Client: The target is a VOC domain-containing protein from Actinomycetota, and the binder is a minibinder of 71 residues.
Target sequence: MELRYLYVGSPDVGRAVAAWLRVPGAKARWRFRHFGADVAAIDVGSAPVVLLADHRPPGSILPIYAVDDLDSSLETLEEAGWSRDVGPMGTPEGLACVVRHDDGGTIALLKVERPNAMDSAYADGANAHAVRLAAAP
Starting binder sequence: MELTKEEALELYKSAVEELMKRFFDIELYEFLDEELGEEFKELRENPYNDEFSEEFKVAFAQVFLAYVESR

Co-folded model of the target and the binder:
């Protein structure tokens, strides 16, 4: 399994983007406000892509792992004492599930069927509730 | 806020698209599982399926909008 995204709770996404853009090689991939949620993606030249969002608890970090097979990965983690917290659910890229362990924390597993679809979903200009924002203040 | 049936049906596709983008919003999914039950479970597992009743589509759009506006 491979770390694909870090989903970071960021109460001021604009300032968080600015801080990330000081990292050598970091680039803003996109930033949107959808249904009042401000979300930005930072590409650091390799995995993971950093997602900065204001609808998650400040300072929270959810690691998102790409897996080859969601069902077998869930079975393996469940045998190790993890439990499903939320899911499975469809995402633009494929099915995901959030899993939790009292001692290990919370992670998400993602089966990537459509690797470019997350970016395309955030670029959809036909959504009346989507507002494209500048990458940095 | 109350949406008309027509407004809720117009919102539905955008709300499903946003739901998929917010796949990491644990509180949102827990809230919707509780409020909408098994039909929502079918939706979240099969978001591209368009065979849901108009009554469910309206209920989902209304509950979803109430959640995001309360945040």
């Amino acid at each position: 399994m491979e770390l694909r995204y870090l989903y970071v709770g960021s109460p001021d996404v604009g300032r968080a983007v600015a801080a990330w853009l000081r990292v050598p090689g970091a680039k803003a991939r996109w930033r949107f406000r959808h249904f009042g949620a401000d979300v930005a993606a930072i590409d650091v030249g390799s995995a993971p892509v950093v997602l900065l969002a204001d609808h998650r608890p400040p300072g929270s970090i959810l690691p998102i792992y790409a897996v080859d097979d969601l069902d077998s990965s869930l079975e393996t983690l469940e045998e190790a004492g993890w439990s499903r917290d939320v899911g499975p659910m469809g995402t633009p890229e494929g099915l995901a599930c959030v899993v939790r362990h009292d001692d290990g924390g919370t992670i998400a597993l993602l089966k990537v069927e459509r690797p470019n679809a997350m970016d395309s979903a955030y670029a959809d200009g036909a959504n009346a509730h989507a507002v494209r924002l500048a990458a940095a203040p | 806020m109350e949406l008309t049936k027509e407004e809720a049906l117009e919102l539905y596709k955008s709300a499903v698209e946003e739901l998929m983008k917010r796949f990491f919003d644990i509180e949102l999914y827990e809230f919707l599982d509780e409020e909408l039950g098994e039909e929502f479970k079918e939706l979240r597992e099969n978001p591209y399926n368009d065979e849901f009743s108009e009554e469910f589509k309206v209920a989902f759009a209304q509950v979803f909008l109430a959640y995001v506006e309360s945040r």
What kind of site does the binder face?

Consultant: VOC proteins belong to a broad superfamily that includes many metal-dependent enzymes. The site here is mixed. The target's strands offer greasy side chains such as V86 and V98, its loops add aromatic F35 and the G87–P88 stretch, and acidic D85 sits among them. The binder covers this with helix 1, the loop after it, helix 2 and parts of helices 3 and 4. Every structure and every outcome we discuss is a computer prediction, not a laboratory measurement. All substitutions are in the binder, and the starting design is the first baseline.

Client: Round one pairs E17R, on helix 1, with R44Y, on helix 3. Do they weaken the interaction between binder and target?

Consultant: Yes, the predicted interaction is far weaker, and the baseline stays. In the baseline, binder E17 sits near the target's D124, a like charge. Binder R44 does much more: its side chain hydrogen-bonds to the backbone of target G87 and P88 and packs against G87 and M89, while its backbone pairs with that of G90. The model finds no dependable placement for the variant, so there are no new contacts to read. Tyrosine lacks arginine's charge, which may matter at R44, but the pair can't be separated.

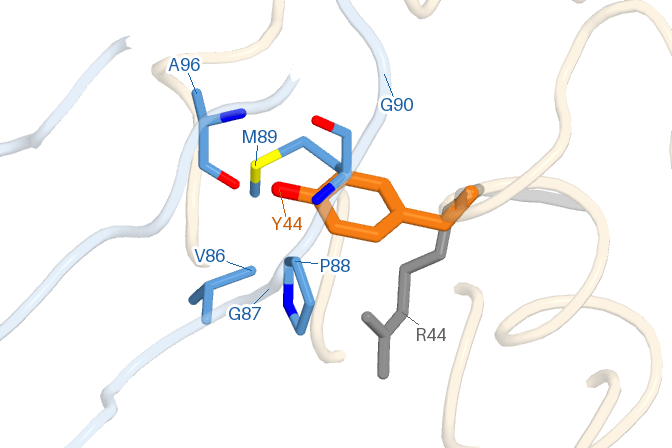
Binder R44Y laid onto the earlier design's pose, with the old side chain gray, the new one orange, and target residues V86, G87, P88, M89, G90 and A96 blue. Here and below, any dashes link polar atoms that lie close in one sampled model; the text counts only contacts that most of the models share.

Client: Round two takes L11E, on helix 1, and Y29F, on helix 2. I need a binder at least as good as the baseline. Does this clear the bar?

Consultant: No, it is predicted to fall far short, so the baseline holds. Binder L11 packs against target F35 and H129; E11 keeps only a faint touch on F35. F29 still covers target V86 and M89, just as Y29 does. Nearby, binder K21 loses its contacts with target H34 and the backbone of A121, despite a new hydrogen bond from S14 to H34. A charged glutamate probably suits the greasy contact at position 11 poorly, though the two substitutions came together.

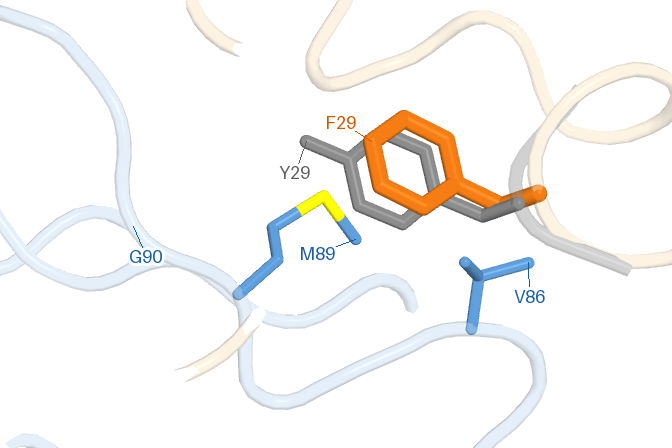
Binder Y29F beside target residues V86, M89 and G90.

Client: Round three is E17D alone, on helix 1. Is its effect on affinity enhancing, neutral or detrimental?

Consultant: Neutral, by prediction, and the baseline is kept. The acid stays but its side chain is shorter. E17 lies near target D124; D17 no longer does, and only grazes target N127. Easing that like-charge proximity brings no visible gain, so it was probably costing little.

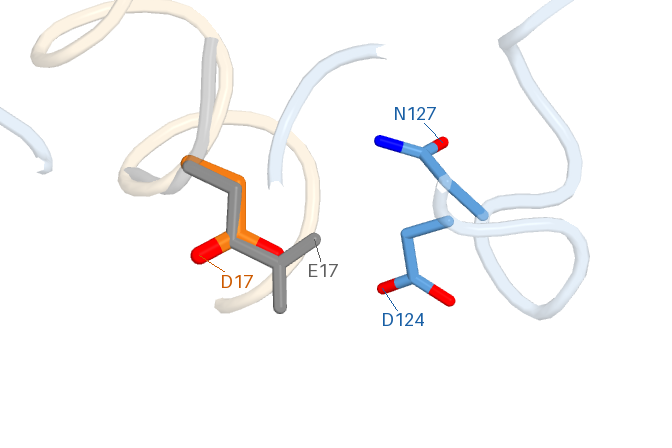
Binder E17D beside target residues D124 and N127.

Client: Round four is E30L, on helix 2. Is the binder improved?

Consultant: It appears not; predicted binding worsens, and the baseline stands. Binder E30 packs on target V86 with target D85, another acid, close by. L30 keeps the V86 contact and removes the like charge, yet the design still loses ground. Elsewhere, binder K21 gives up target H34 and the A121 backbone for packing on M118. The contacts at position 30 don't explain the drop; losing the clash is evidently not enough.

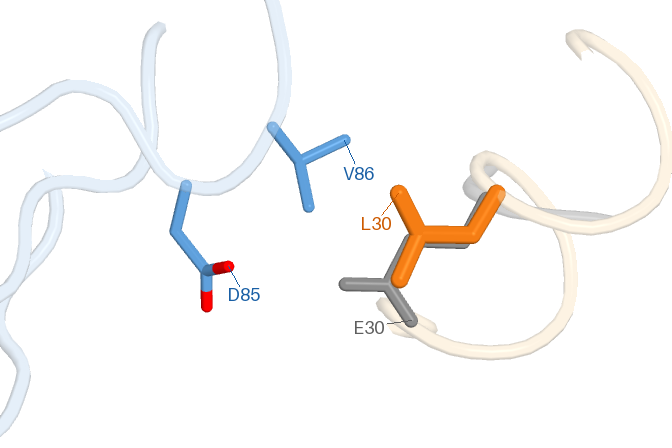
Binder E30L beside target residues D85 and V86.

Client: Round five is K21I, on helix 1. Does that weaken the interaction?

Consultant: Yes, the model expects weaker binding, so we keep the baseline. Binder K21 hydrogen-bonds to target H34 and to the backbone of A121, and packs on H34, A121 and Y122. I21 makes only light contact with target Y7, V39, P92 and M118. Isoleucine cannot replace lysine's hydrogen bonds, and its modest bulk seems not to compensate.

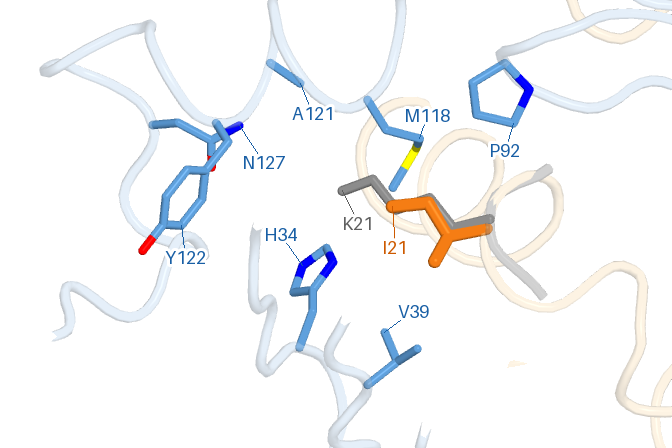
Binder K21I beside target residues H34, V39, P92, M118, A121, Y122 and N127.

Client: Round six puts A15Y and K21P together on helix 1. Does that at least match the baseline?

Consultant: No, it is predicted to fall far below it, and the baseline is unchanged. Binder A15 only brushes target F35, while K21 holds the H34 and A121 contacts just described. The variant has no trustworthy modelled position on the target. Proline tends to disrupt helices, which is a likely problem at position 21, but A15Y may contribute too.

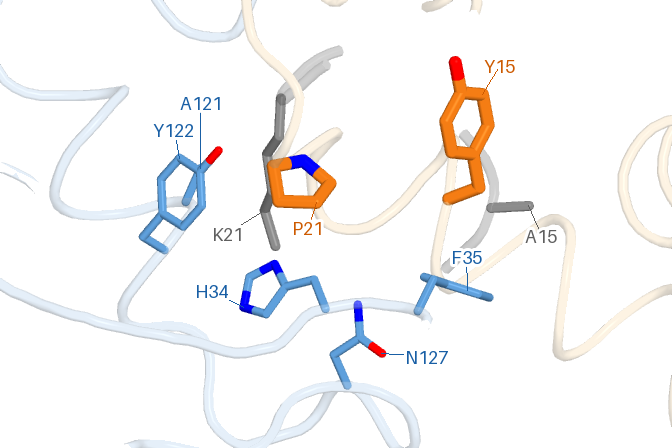
Binder K21P and A15Y laid onto the earlier design's pose, beside target residues H34, F35, A121, Y122 and N127.

Client: Round seven is F64K, on helix 4. How would you classify it: enhancing, neutral or detrimental?

Consultant: Detrimental, with a large predicted loss; the baseline remains. Binder F64 packs on target F35, one aromatic against another. With K64 the model is unsure where the binder goes, so no replacement contact can be trusted. A charged, flexible lysine is probably a poor partner for that aromatic surface.

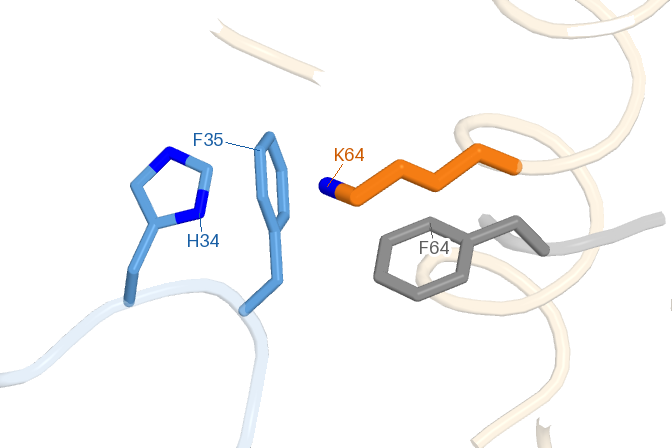
Binder F64K beside target residues H34 and F35.

Client: Round eight returns to helix 2 with E30K. Is the binder improved?

Consultant: It appears so: predicted binding is better, and E30K becomes the new baseline. Binder E30 sits close to target D85 with matching charge. K30 forms a salt bridge with D85 and still packs on target V86. Binder F23 also picks up target A96. The likely reason is charge: a positive side chain suits D85, where the acid did not and leucine offered no attraction.

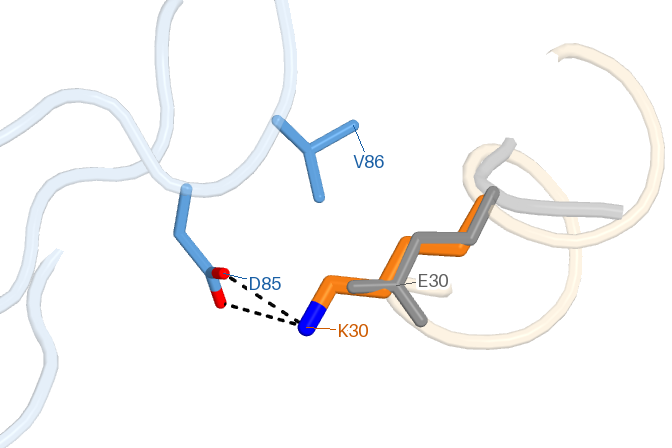
Binder E30K beside target residues D85 and V86.

Client: Round nine, on the E30K baseline, is I26G at helix 2. Does it weaken the interaction?

Consultant: Yes, weaker binding is predicted, and the E30K design stays. Binder I26 packs on target V86 and V98; G26 has no side chain and only skims R56 and V86. Binder F24 gains contacts with target R56 and L62, but L11 leaves H129 and K21 leaves H34. The lost greasy bulk at position 26 is the probable cause.

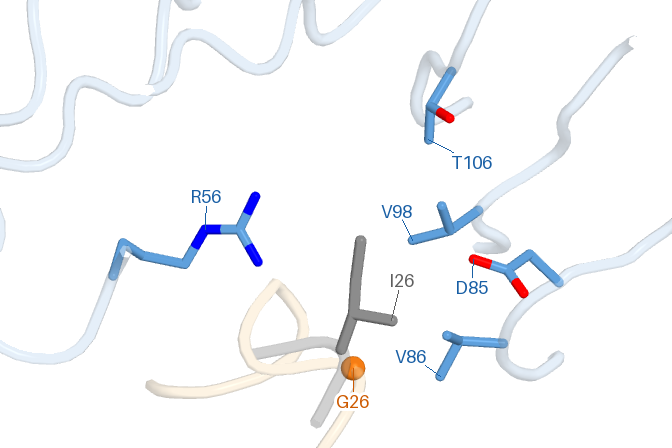
Binder I26G beside target residues R56, D85, V86, V98 and T106.

Client: Round ten is F23V, in the loop between helices 1 and 2. Does this variant reach the baseline?

Consultant: No, it is predicted to fall short, so the baseline is retained. Binder F23 packs on target I64, M89, T91, A96 and M118. V23 keeps only M89 and T91. Binder F24 and R22 add some packing nearby, but it doesn't make up the difference. Valine is probably too small to fill the space phenylalanine occupies.

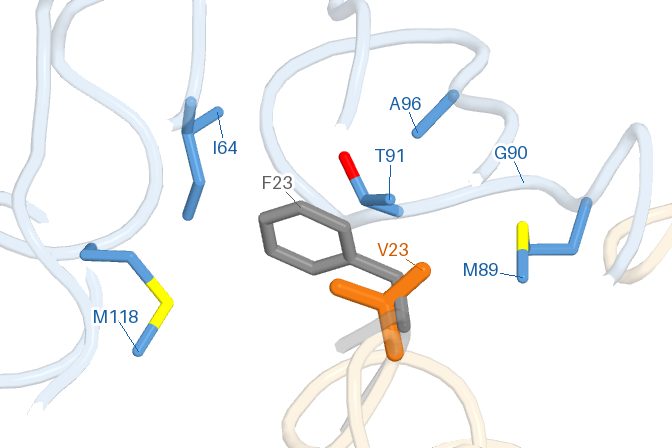
Binder F23V beside target residues I64, M89, G90, T91, A96 and M118.

Client: Round eleven combines K21Y and R22E on helix 1. Enhancing, neutral or detrimental?

Consultant: Detrimental, and by a wide predicted margin; the baseline is untouched. Y21 gains target F32 and a hydrogen bond to N127 and keeps A121, but gives up H34. Binder R22 hydrogen-bonds to the backbone of target H34 and F35; E22 loses both bonds and packs on A37 and H55 instead. Reversing the charge at position 22 may be the costly part, though the pair doesn't prove it.

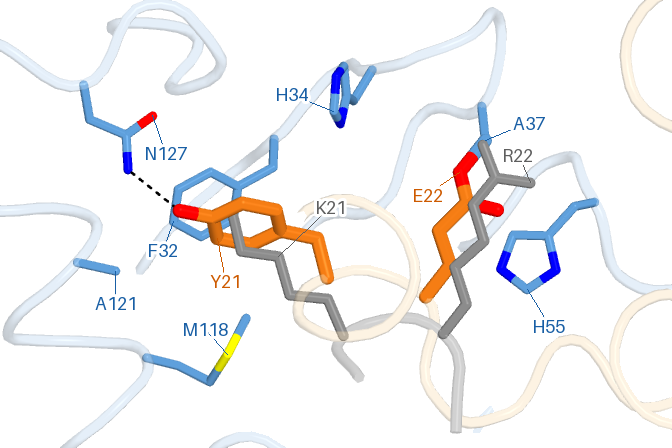
Binder K21Y and R22E beside target residues F32, H34, A37, H55, M118, A121 and N127.

Client: Round twelve is M20L, on helix 1, with K30H, on helix 2. Is that an improvement?

Consultant: It appears not; the prediction is worse, and the baseline keeps lysine at 30. Binder M20 packs on target G90, T91 and P92, and L20 loses T91. H30 swaps the salt bridge with target D85 for a hydrogen bond, while still packing on V86. Histidine carries a full positive charge less reliably than lysine, which may explain part of the loss, but M20L isn't isolated.

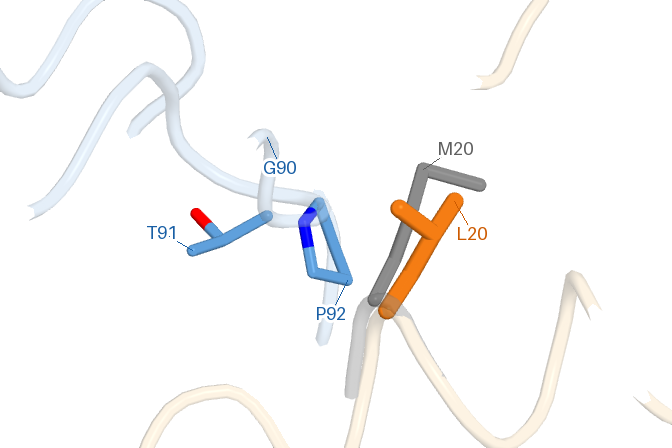
Binder M20L beside target residues G90, T91 and P92.

Client: Round thirteen is F24I, in the loop after helix 1. Does it weaken the interaction?

Consultant: No, the interaction is predicted to tighten, and F24I joins E30K in the new baseline. Binder F24 packs on target Y7, L51 and H55; I24 packs on A96 instead. Binder R22 gains backbone hydrogen bonds to target Y7 and H55 and packs on A37. Against that, L11 loses H129 and K21 loses H34. A smaller greasy side chain may fit better here, but the contacts don't fully explain the gain.

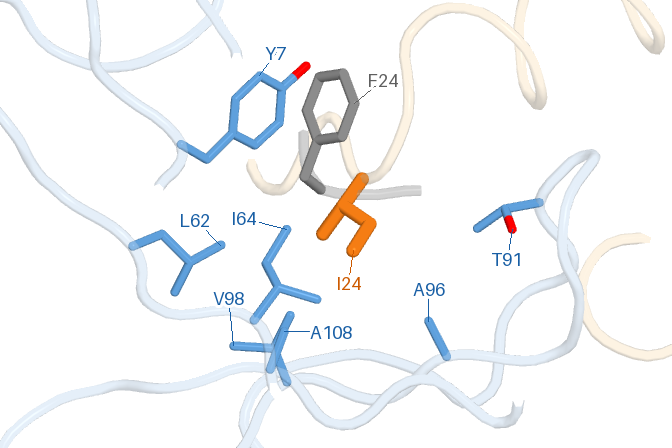
Binder F24I beside target residues Y7, L62, I64, T91, A96, V98 and A108.

Client: Round fourteen pairs E18F, on helix 1, with R44L, on helix 3. Does it hold up against the baseline?

Consultant: No, it is predicted to be far worse, and the baseline stays. Binder E18 hydrogen-bonds to target H34 and packs on H34 and F35. Binder R44 holds the backbone of G87 and P88. The modelled complex is too uncertain to show what replaces them. Both substitutions trade a charged side chain for a greasy one that can't form those hydrogen bonds, a plausible reason, with the blame unassigned.

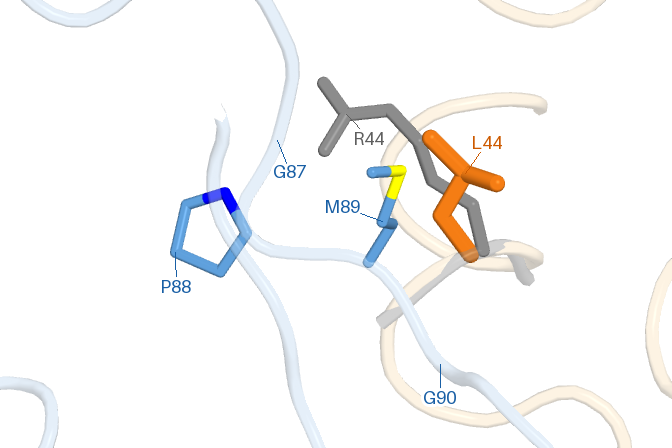
Binder R44L beside target residues G87, P88, M89 and G90.

Client: Round fifteen places two tryptophans on helix 1, L11W and R22W. How do you classify the effect?

Consultant: Detrimental, with a large predicted drop; the baseline carries on. Binder L11 packs on target F35. Binder R22 reaches the F35 backbone with its side chain, uses its own backbone to bond Y7 and H55, and packs on A37 and H55. The variant's placement is unreliable, so its contacts can't be compared. Tryptophan is bulky and uncharged, probably a poor stand-in for arginine, but either substitution could be responsible.

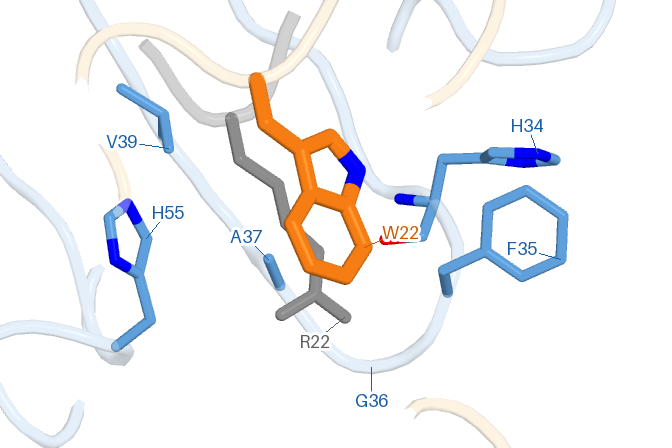
Binder R22W beside target residues H34, F35, G36, A37, V39 and H55.

Client: Round sixteen joins K21F, on helix 1, with F64Q, on helix 4. Is the binder improved?

Consultant: It appears so; better binding is predicted, and both substitutions enter the baseline. By now, binder K21 makes only light contacts with target V39, M118, A121 and N127. F21 packs on F32, H34, P92, M118 and A121, while Q64 still packs on F35. Binder E18 and R22 gain hydrogen bonds to the backbone of F35 and H34 respectively, though L11 loses F35. The broad aromatic ring at 21 is a likely contributor, but the pair shares the credit.

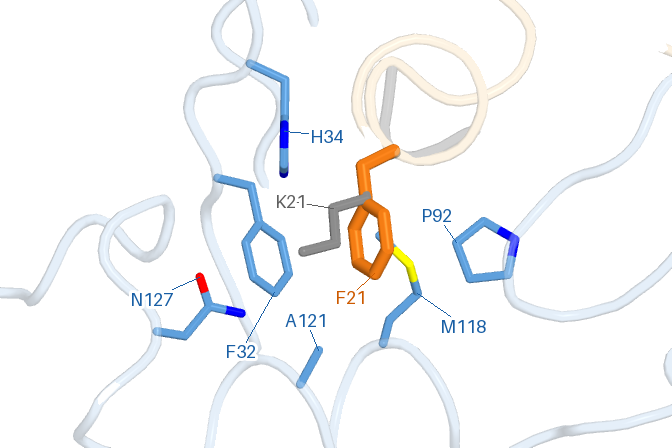
Binder K21F beside target residues F32, H34, P92, M118, A121 and N127.

Client: Which design is the best overall?

Consultant: The one from round sixteen, carrying K21F, F24I, E30K and F64Q. It is predicted to bind far better than the starting design.
Best binder sequence: MELTKEEALELYKSAVEELMFRFIDIELYKFLDEELGEEFKELRENPYNDEFSEEFKVAFAQVQLAYVESR

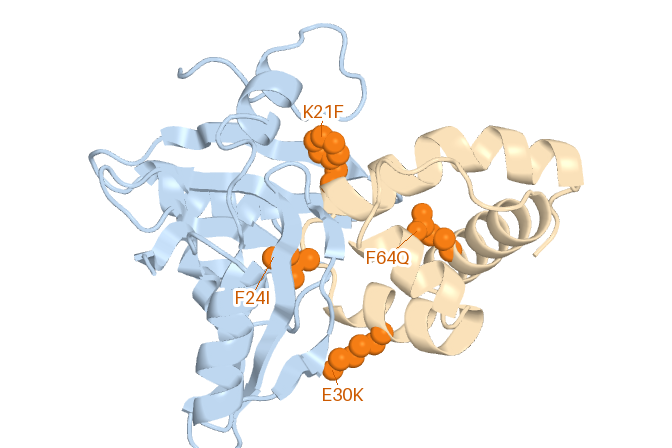
The whole final complex, with the target pale blue, the binder pale orange, and side chains that differ from the start shown as orange spheres.

Client: So what does this target want from a binder?

Consultant: The predictions favor a greasy core with charges placed precisely around it. At binder position 30, facing target D85, they favor lysine: glutamate and leucine both do worse, and histidine falls behind in a paired round. Position 26 needs greasy bulk against V86 and V98, so avoid glycine. Position 23 favors phenylalanine over valine, whereas neighboring position 24 prefers isoleucine to phenylalanine.

Position 21 is subtler. Phenylalanine does well alongside F64Q, isoleucine does poorly alone, and tyrosine and proline fail in pairs. A broad aromatic looks useful there, but aromaticity alone guarantees nothing. At position 64, facing target F35, avoid lysine; neutral glutamine is acceptable, at least beside F21.

Keep arginine at 44 for the G87–P88 backbone and at 22 for the H34–F35 backbone. Every replacement tried at either position is predicted to do far worse, though always with a partner substitution. The same caution covers leucine at 11, where glutamate and tryptophan both fail in pairs. Position 17 matters less: aspartate is as good as glutamate, and arginine was tried only alongside a change at R44.